Target, a nicotinamide-nucleotide amidase from Alphaproteobacteria: MSLFPQDIISTAEAIIRDFTAAGLMVSTAESCTGGLIAGALTDISGSSAVVDRGFVTYTNSAKMEVLGVQAETLLRFGAVSEETARQMVHGALFRSRAEIAVAVTGIAGPGGGSAEKPVGLVHLAAKSRAGAIIHRKMLYGDIGRSEVRLATIRTALEMVRSLLAA

Starting design, an 83-residue minibinder: MATVVKRARMSYKEFQELVNELAKEALEKGVEYEVVARSGNKELTALIRVKRGEKGRPYVAIDYEGNLMPPEEEVDVEVKRLR

Predicted starting complex, target first:
């Protein structure tokens, strides 16, 4: 019995296979998922050829110190924002050997939401060293803490695949 | 066939609020939108789609492509209903 649902495992297997064939590496910058994106990738045999590193930056100070997220960005836009996700992914590339990085920051709940930033809001960004960047804002809804985290893993892995295929 | 349903000038912050309002409508009615904000040479496109999760529960995904803009920047906005 795997730690992750079969669809996540299948997607992670495809990533490891395709990145191995390309000779490329991936890194992650995680907040609300707590390291589970890196966990899903590293659950796959042979993942050490592909996963360079993962950053888990759960606090604002960690985002600043570890990933270089600007204090002004956190003040103006908050930790769960397009702007913060984009700086997180930039930091994950800059501080790793990865060709592609993915960053996630969001509100898994049950607490922490507001009218403007509800539970189930997740910002994701993925970036390549070639300069391609994509951002997704997901409104998963208040579907449970674990379900928001699992949905975030699925979206993050999809984004990594889309940048490699590009 | 995509149909323009709104053109307006607003702040970038108001554009973000509009996108959130359209996302609620997208979820409720099963419609999808493309929203473009322009300021000078800068452009941001937000694609509002309804996707199905596990057990068929719908949720909203908003894909952004283009330039970030400050919240106070005035933008020309065009909303197209895609379906």
């Amino acid at each position: 019995m795997s730690l992750f649902p079969q669809d996540i495992i299948s997607t992670a297997e495809a990533i490891i296979r395709d990145f191995t064939a390309a000779g490329l590496m991936v890194s992650t910058a995680e907040s609300c998922t707590g390291g589970l994106i890196a966990g899903a990738l590293t659950d796959i045999s042979g993942s050490s050829a592909v996963v360079d590193r993962g950053f888990v930056t759960y606090t604002n100070s960690a985002k600043m110190e570890v990933l270089g997220v600007q204090a002004e960005t956190l003040l103006r836009f908050g930790a769960v924002s397009e702007e913060t996700a984009r700086q997180m992914v930039h930091g994950a590339l800059f501080r790793s050997r990865a060709e592609i990085a993915v960053a996630v920051t969001g509100i898994a709940g049950p607490g922490g939401g507001s009218a403007e930033k509800p539970v189930g809001l997740v910002h994701l960004a993925a970036k390549s060293r070639a300069g391609a960047i994509i951002h997704r804002k997901m409104l998963y809804g208040d579907i449970g803490r674990s379900e928001v985290r699992l949905a975030t893993i699925r979206t993050a892995l999809e984004m990594v695949r889309s940048l490699l295929a590009a | 066939m995509a149909t323009v349903v709104k053109r307006a000038r607003m702040s970038y912050k108001e554009f973000q609020e509009l996108v959130n309002e359209l996302a609620k409508e997208a979820l409720e009615k099963g419609v999808e939108y493309e929203v473009v904000a322009r300021s000078g040479n800068k452009e941001l496109t937000a694609l509002i789609r309804v996707k199905r999760g596990e057990k068929g529960r719908p949720y909203v995904a908003i894909d952004y492509e283009g330039n970030l803009m400050p919240p106070e920047e005035e933008v020309d906005v065009e909303v197209k209903r895609l379906r």

The site centres on a target strand running from Ile133 to Leu139. The binder lays its fourth strand alongside, with Val60, Ile62 and Tyr64 making backbone hydrogen bonds to the target's Leu139, Lys137 and His135. At one end, a binder loop meets the helical target residues Arg76, Phe77, Glu82 and Arg86. At the other, the binder reaches the target's Tyr140, Ile143 and Arg154.

All structures and effects here come from a prediction model, with no binding measured. Each variant is compared with the parent sequence, meaning the best design so far.

## Variant 1: R57N, L68F

With R57N and L68F, the binder is predicted to bind far more strongly than the starting design. In the binder loop, Leu68 touches the target's Glu82 and Arg86. Phe68 keeps both and reaches Ile133 and His135, so the larger ring seems to bridge the target's helix and strand. Asn57 largely gives up the arginine's contact with target Ile143, while binder Tyr12 and Gln16 gain hydrogen bonds to Glu82. The two mutations cannot be credited separately, and both enter the parent sequence.

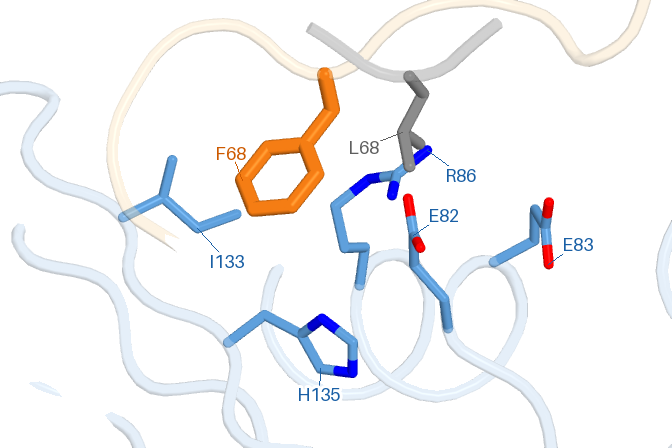
L68F, with the old side chain gray, the new one orange, and target residues including Glu82, Arg86, Ile133 and His135 blue. Each close-up shows one of several predicted models, with close polar atoms joined by dashes; the text goes by what most predictions agree on, which may be fewer bonds.

## Variant 2: E54W, Y59F

The pair E54W and Y59F is expected to weaken the complex. Trp54 replaces a loop glutamate that sits close to the like charge of target Asp7, and it rests against Asp7 and Arg154. On the pairing strand, Phe59 keeps the tyrosine's contacts with target Met138 and Tyr140. These contacts do not explain the loss, and the parent stays.

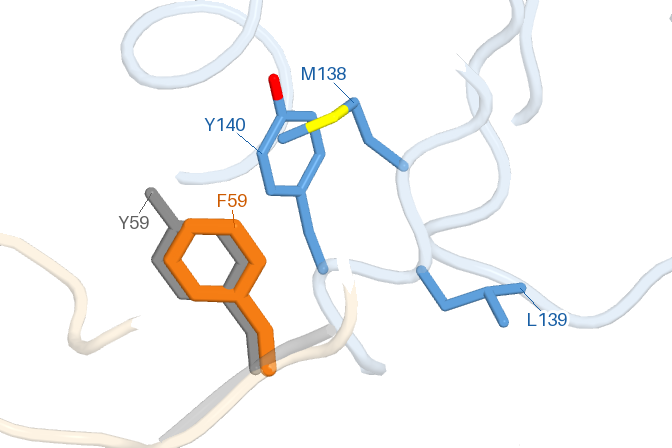
Y59F beside target Met138, Leu139 and Tyr140.

## Variant 3: Y59V, Y64N

Judged against the parent, Y59V with Y64N leaves predicted binding about the same. The smaller Val59 loses target Met138 but keeps Tyr140. Asn64 retains the backbone pairing with target His135 and adds a side-chain hydrogen bond to it. The interface evidently tolerates losing both rings, but neither mutation is kept.

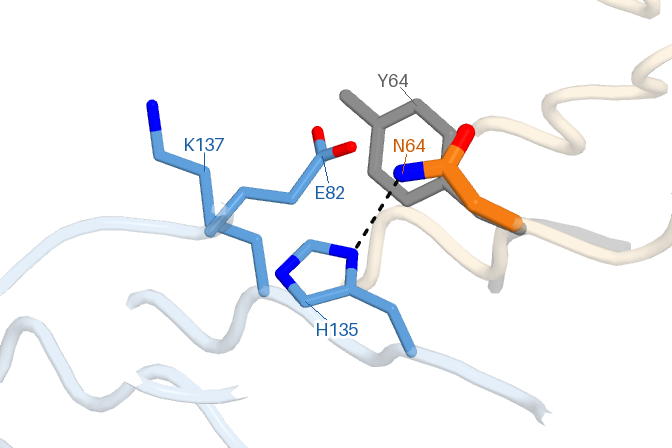
Y64N with target Glu82, His135 and Lys137.

## Variant 4: F68D, P71E

Incorporating F68D and P71E sharply reduces predicted affinity. The model cannot place this binder reliably, so any explanation rests on the parent structure. There, Phe68 covers the patch around target Ile133 and Pro71 leans on target Phe77. Two acids would remove these nonpolar contacts, and Asp68 would approach the negative charge of Glu82. Both are discarded.

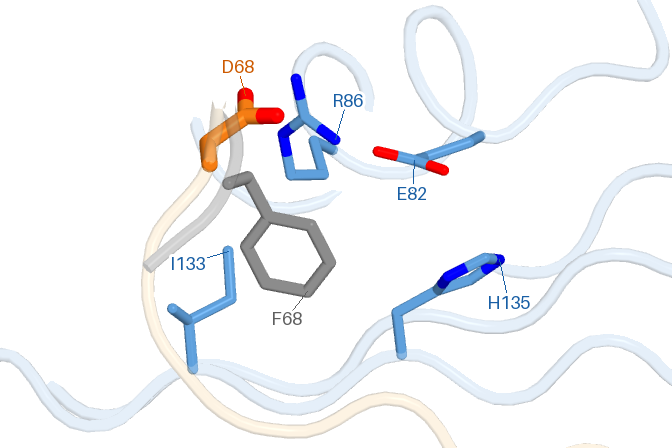
F68D laid onto the parent's pose, with target Glu82, Arg86, Ile133 and His135.

## Variant 5: N20E, V60I, E72A

The N20E, V60I and E72A variant is modelled as binding much less strongly, with no dependable placement on the target. In the parent, Asn20 on the first helix hydrogen-bonds to target Lys137, Val60 sits against Leu139, and Glu72 forms a salt bridge with Arg76. Alanine cannot make that bridge and isoleucine may crowd the strand pairing, but the causes cannot be separated. The parent is unchanged.

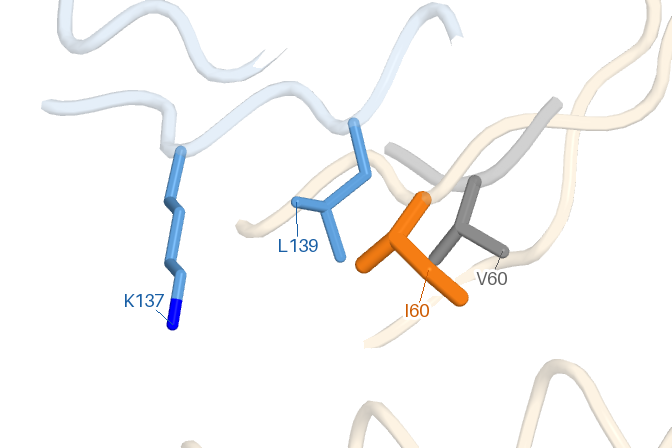
V60I near target Lys137 and Leu139.

## Variant 6: Q16R, V60I, A61Y

Together, Q16R, V60I and A61Y are expected to weaken the complex greatly. The binding geometry is again unresolved. Arg16 replaces a hydrogen-bond partner of target Glu82, while the other mutations enlarge neighbouring strand residues that touch target Leu139 and Met138. The extra bulk could hold the two backbones apart. None is retained.

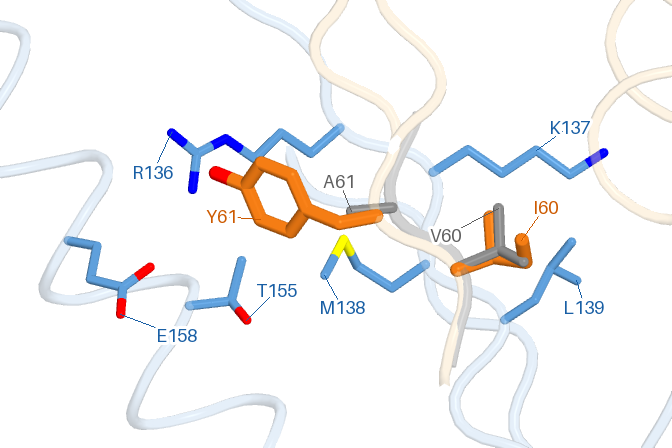
V60I and A61Y laid onto the parent's pose, with target residues including Arg136, Lys137, Met138 and Leu139.

## Variant 7: N20I, V60L

Relative to the parent, N20I with V60L gives much poorer predicted binding. No trustworthy complex emerges. Ile20 cannot hydrogen-bond to target Lys137, and leucine is both longer than valine and less inclined to form a strand. Suspicion grows that position 60 has little spare room, although it has never changed alone. The parent stands.

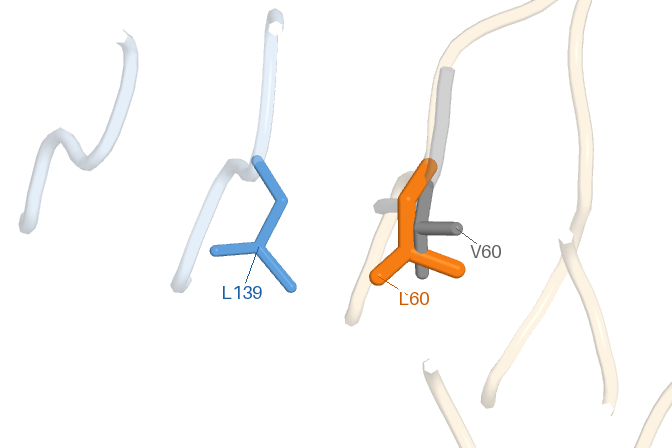
V60L laid onto the parent's pose, beside target Leu139.

## Variant 8: Q16F, F68D

Introducing Q16F and F68D lowers predicted affinity by a wide margin. The binder docks differently, with Phe16 against target Arg136 and Asp68 over by Met138 and Tyr140. Both positions previously touched target Glu82, so losing the glutamine's hydrogen bond and the ring's packing together probably releases this end of the interface. Neither mutation is kept.

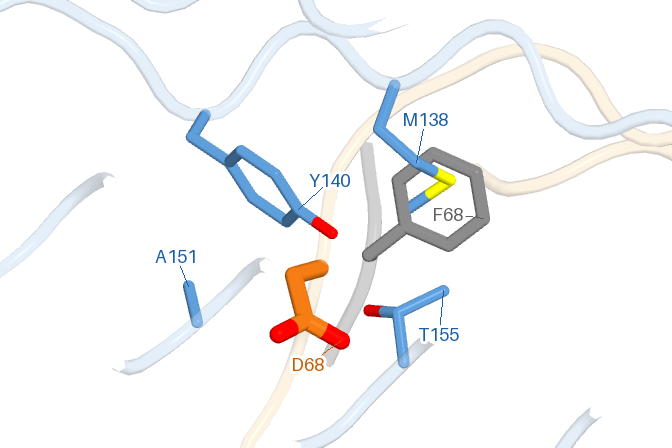
F68D with the parent laid onto the new pose, near target Met138, Tyr140, Ala151 and Thr155.

## Variant 9: Q16E, F68P

The Q16E and F68P variant is predicted to bind less strongly than its parent. Glu16 puts a negative charge beside the target's Glu82 and Glu83, where glutamine supplied a hydrogen bond. Pro68 still touches target Glu82 and Arg86 but falls short of Ile133 and His135. Binder Tyr12 also loses Glu82, and a new hydrogen bond from binder Asn67 to Arg86 apparently cannot compensate. The parent remains.

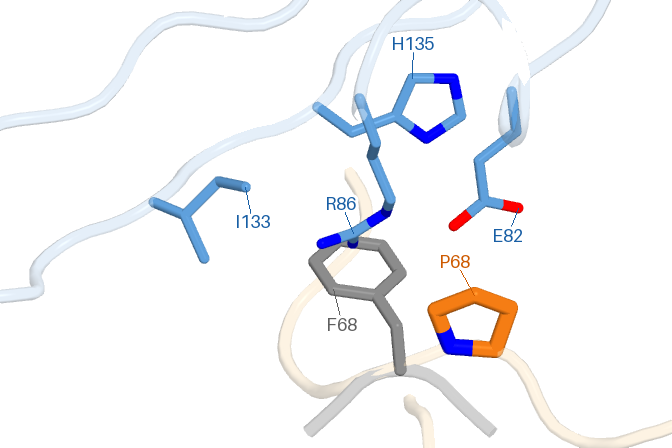
F68P with target Glu82, Arg86, Ile133 and His135.

## Variant 10: Y59V, Y64Q

Combining Y59V with Y64Q is expected to strengthen the complex. Val59 again keeps only target Tyr140. Gln64 preserves the strand pairing and hydrogen-bonds to both His135 and Glu82 of the target. Variant 3 differs only in having asparagine here, so the advantage over it belongs to glutamine, whose extra methylene probably provides the reach to Glu82.

Elsewhere, binder Gln16 gains a hydrogen bond to target Glu83, and Asn57 gains one to the backbone of Tyr140. Binder Lys55 trades its salt bridge with Glu147 for a hydrogen bond to the Ile143 backbone. This variant becomes the parent sequence.

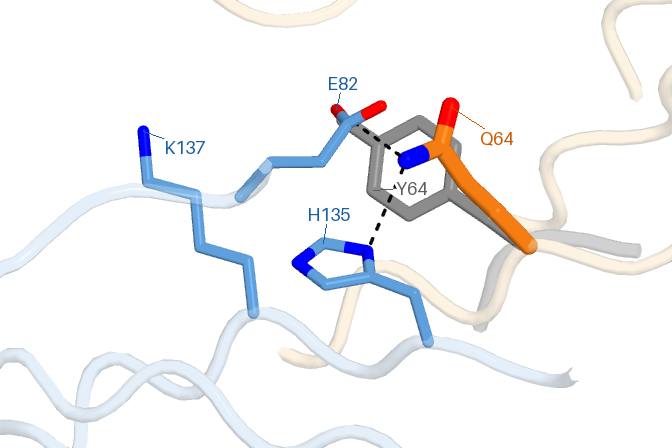
Y64Q with target Glu82, His135 and Lys137.

## Variant 11: Q16R, K55R, A61V

Against the new parent, Q16R, K55R and A61V diminish predicted binding. Arg16 converts the hydrogen bonds with target Glu82 and Glu83 into salt bridges, and Val61 adds Arg136 to the existing Met138 contact. In the loop, however, Arg55 loses the Ile143 backbone bond and only grazes Glu147. That is a plausible cost, though not an isolated one. The set is dropped.

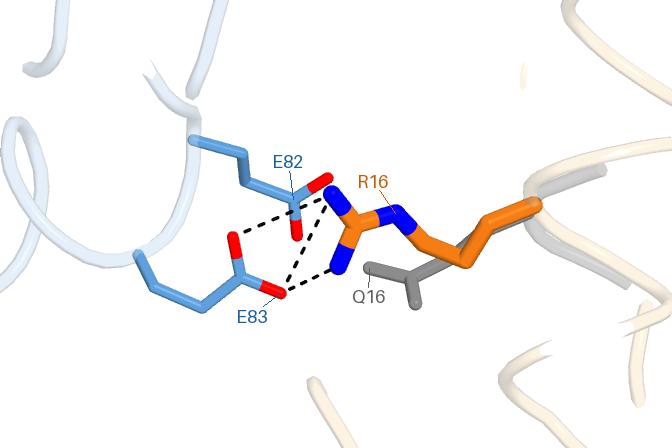
Q16R facing target Glu82 and Glu83.

## Variant 12: N57R, Q64Y, F68L

Incorporating N57R, Q64Y and F68L, all starting residues, greatly reduces predicted affinity. Arg57 returns to target Ile143 and gives up the Tyr140 backbone bond. Tyr64 loses the side-chain hydrogen bonds to Glu82 and His135, and Leu68 touches only target Glu83. Binder Tyr12 and Gln16 lose their bonds too, suggesting that the contacts around Glu82 support one another. The parent is retained.

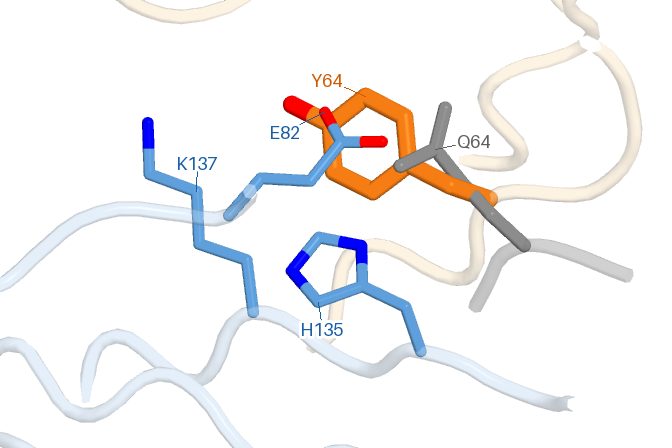
Q64Y with target Glu82, His135 and Lys137.

## Variant 13: Q16R, N20D

The Q16R and N20D variant is predicted to bind about as strongly as the parent. On the first helix, Asp20 turns the hydrogen bond with target Lys137 into a salt bridge. Arg16 pairs with target Glu83 but no longer with Glu82, and binder Lys55 loses its backbone bond to Ile143. Gains and losses may simply cancel, and the parent stays.

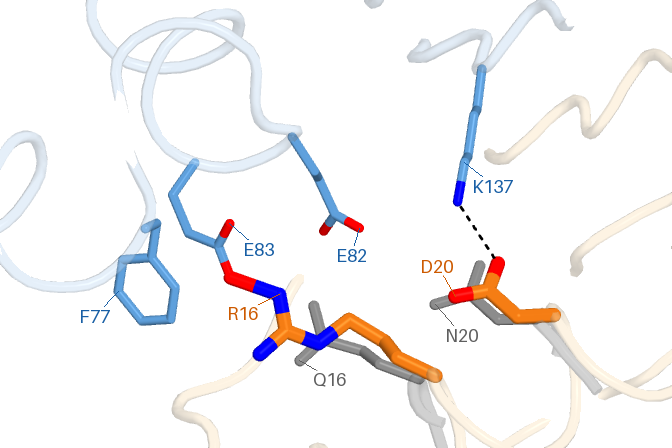
Q16R and N20D with target Phe77, Glu82, Glu83 and Lys137.

## Variant 14: V60F, I62V, E65L

Taken together, V60F, I62V and E65L are expected to weaken the complex severely. The model settles on no credible arrangement. All three lie in the pairing strand, where the parent's side chains touch target Leu139, Lys137 and Ile134, respectively. A ring at 60 fits the earlier suspicion of crowding, though trimming Ile62 or replacing Glu65 could also contribute. None is carried forward.

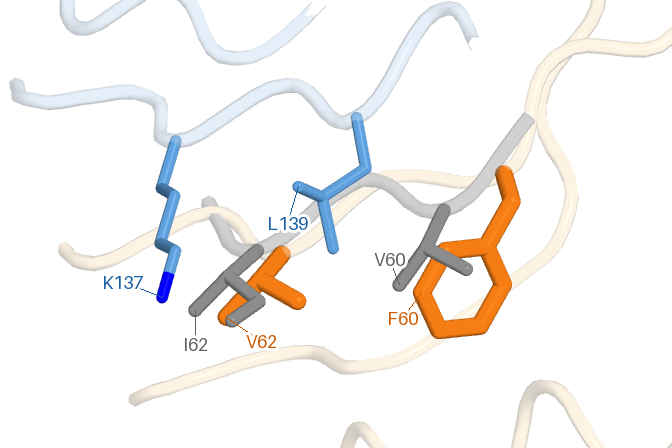
V60F and I62V laid onto the parent's pose, with target Lys137 and Leu139.

## Variant 15: N20D, L47K, A61V

Compared with the parent, N20D, L47K and A61V improve predicted binding. Asp20 forms the salt bridge with target Lys137, this time with Gln16 still in place. Val61, a good strand former, extends alanine's contact from target Met138 to Arg136. Position 47, on the third strand, has no lasting target contact before or after. Asp20 and Val61 offer the readiest explanations, but each has appeared in a variant that brought no gain, and an indirect effect of Lys47 is possible. All three join the parent sequence.

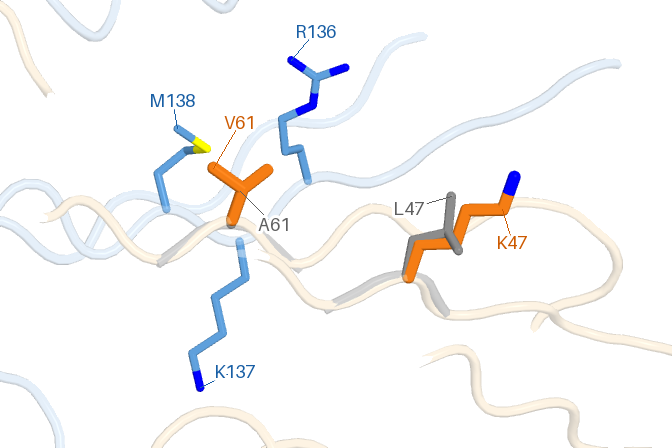
A61V and L47K, shown with target Arg136, Lys137 and Met138.

## Variant 16: V59E, Q64E

Introducing V59E and Q64E cuts predicted affinity steeply. Glu59 still lies against target Tyr140, and Glu64 still bonds to His135. But the carboxylate at 64 cannot donate a hydrogen bond to target Glu82 and instead faces it with a like charge. Repulsion is the likely problem, perhaps compounded by a charge against the Tyr140 ring. Both are discarded.

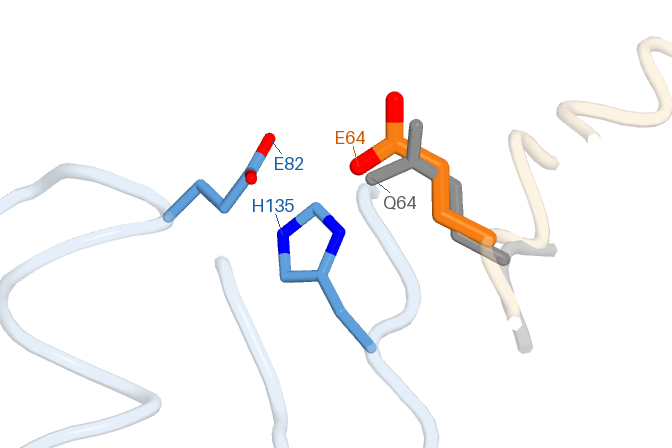
Q64E beside target Glu82 and His135.

## Variant 17: P58Q, F68Y

The P58Q and F68Y variant is modelled as binding far less strongly. The binder shifts, taking Tyr68 to target Tyr140 and breaking the hydrogen bonds from binder Tyr12 and Gln16. Gln58 loses the proline's faint contact with Leu139 and Tyr140. The added hydroxyl may not fit the original patch, or the proline may be needed to shape the start of the strand. The parent stands.

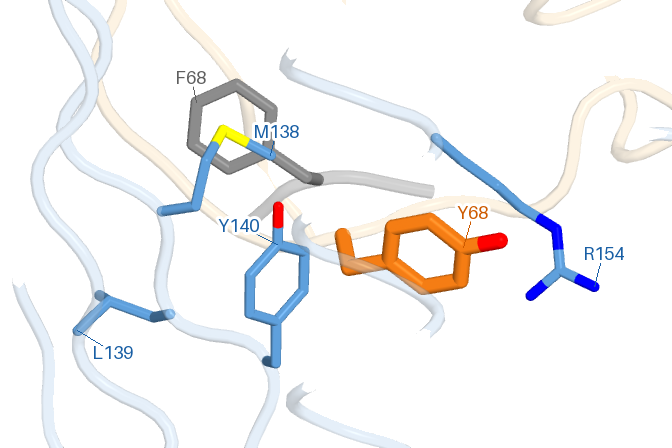
F68Y with the parent laid onto the new pose, near target Met138, Leu139, Tyr140 and Arg154.

## Variant 18: K55D, Q64Y, F68P

The combination of K55D, Q64Y and F68P is expected to weaken the complex substantially. Asp55 loses the lysine's contact with target Glu147 and its bond to the Ile143 backbone. Tyr64 keeps the strand pairing without glutamine's side-chain bonds, and Pro68 again misses target Ile133 and His135. Binder Tyr12 and Gln16 also let go, so both ends of the interface appear to suffer. The parent is kept.

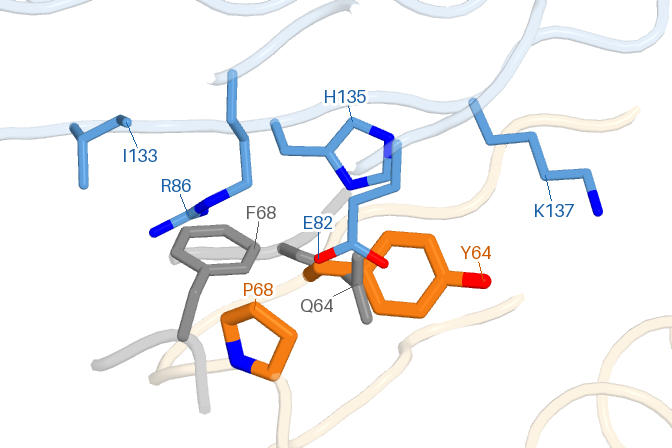
Q64Y and F68P with target Glu82, Arg86, Ile133, His135 and Lys137.

## What the target wants

The best design is variant 15, carrying N20D, L47K, R57N, Y59V, A61V, Y64Q and L68F. Its interface is modelled with confidence, and it is predicted to bind far more strongly than the start.

Final design: MATVVKRARMSYKEFQELVDELAKEALEKGVEYEVVARSGNKELTAKIRVKRGEKGNPVVVIDQEGNFMPPEEEVDVEVKRLR

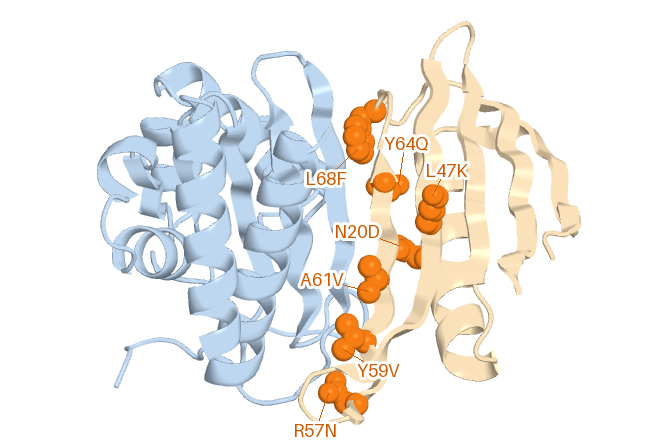
The final complex, with the target pale blue, the binder pale orange and the mutated side chains as orange spheres.

The predictions favor a strand paired with target His135, Lys137 and Leu139 through binder positions 64, 62 and 60, with compact valines at 59 to 61. Around the target's Glu82 and Glu83, they favor neutral hydrogen-bond donors: binder Tyr12, Gln16 and Gln64. Beside these, binder Phe68 spans the target's helix and strand.

At the margins, the favored design sets Asp20, Asp63 and Glu72 against the target's Lys137, Arg136 and Arg76, while binder Lys55 and Asn57 hold the backbone of the target loop at Ile143 and Tyr140.

The predictions argue against acids facing Glu82, larger residues at binder position 60, and replacing Phe68, even with tyrosine. Arginine at 16 shows no clear benefit despite its salt bridges. Since these mutations all came in groups, the preferences are inferred from recurring patterns, with glutamine over asparagine at 64 the most directly supported.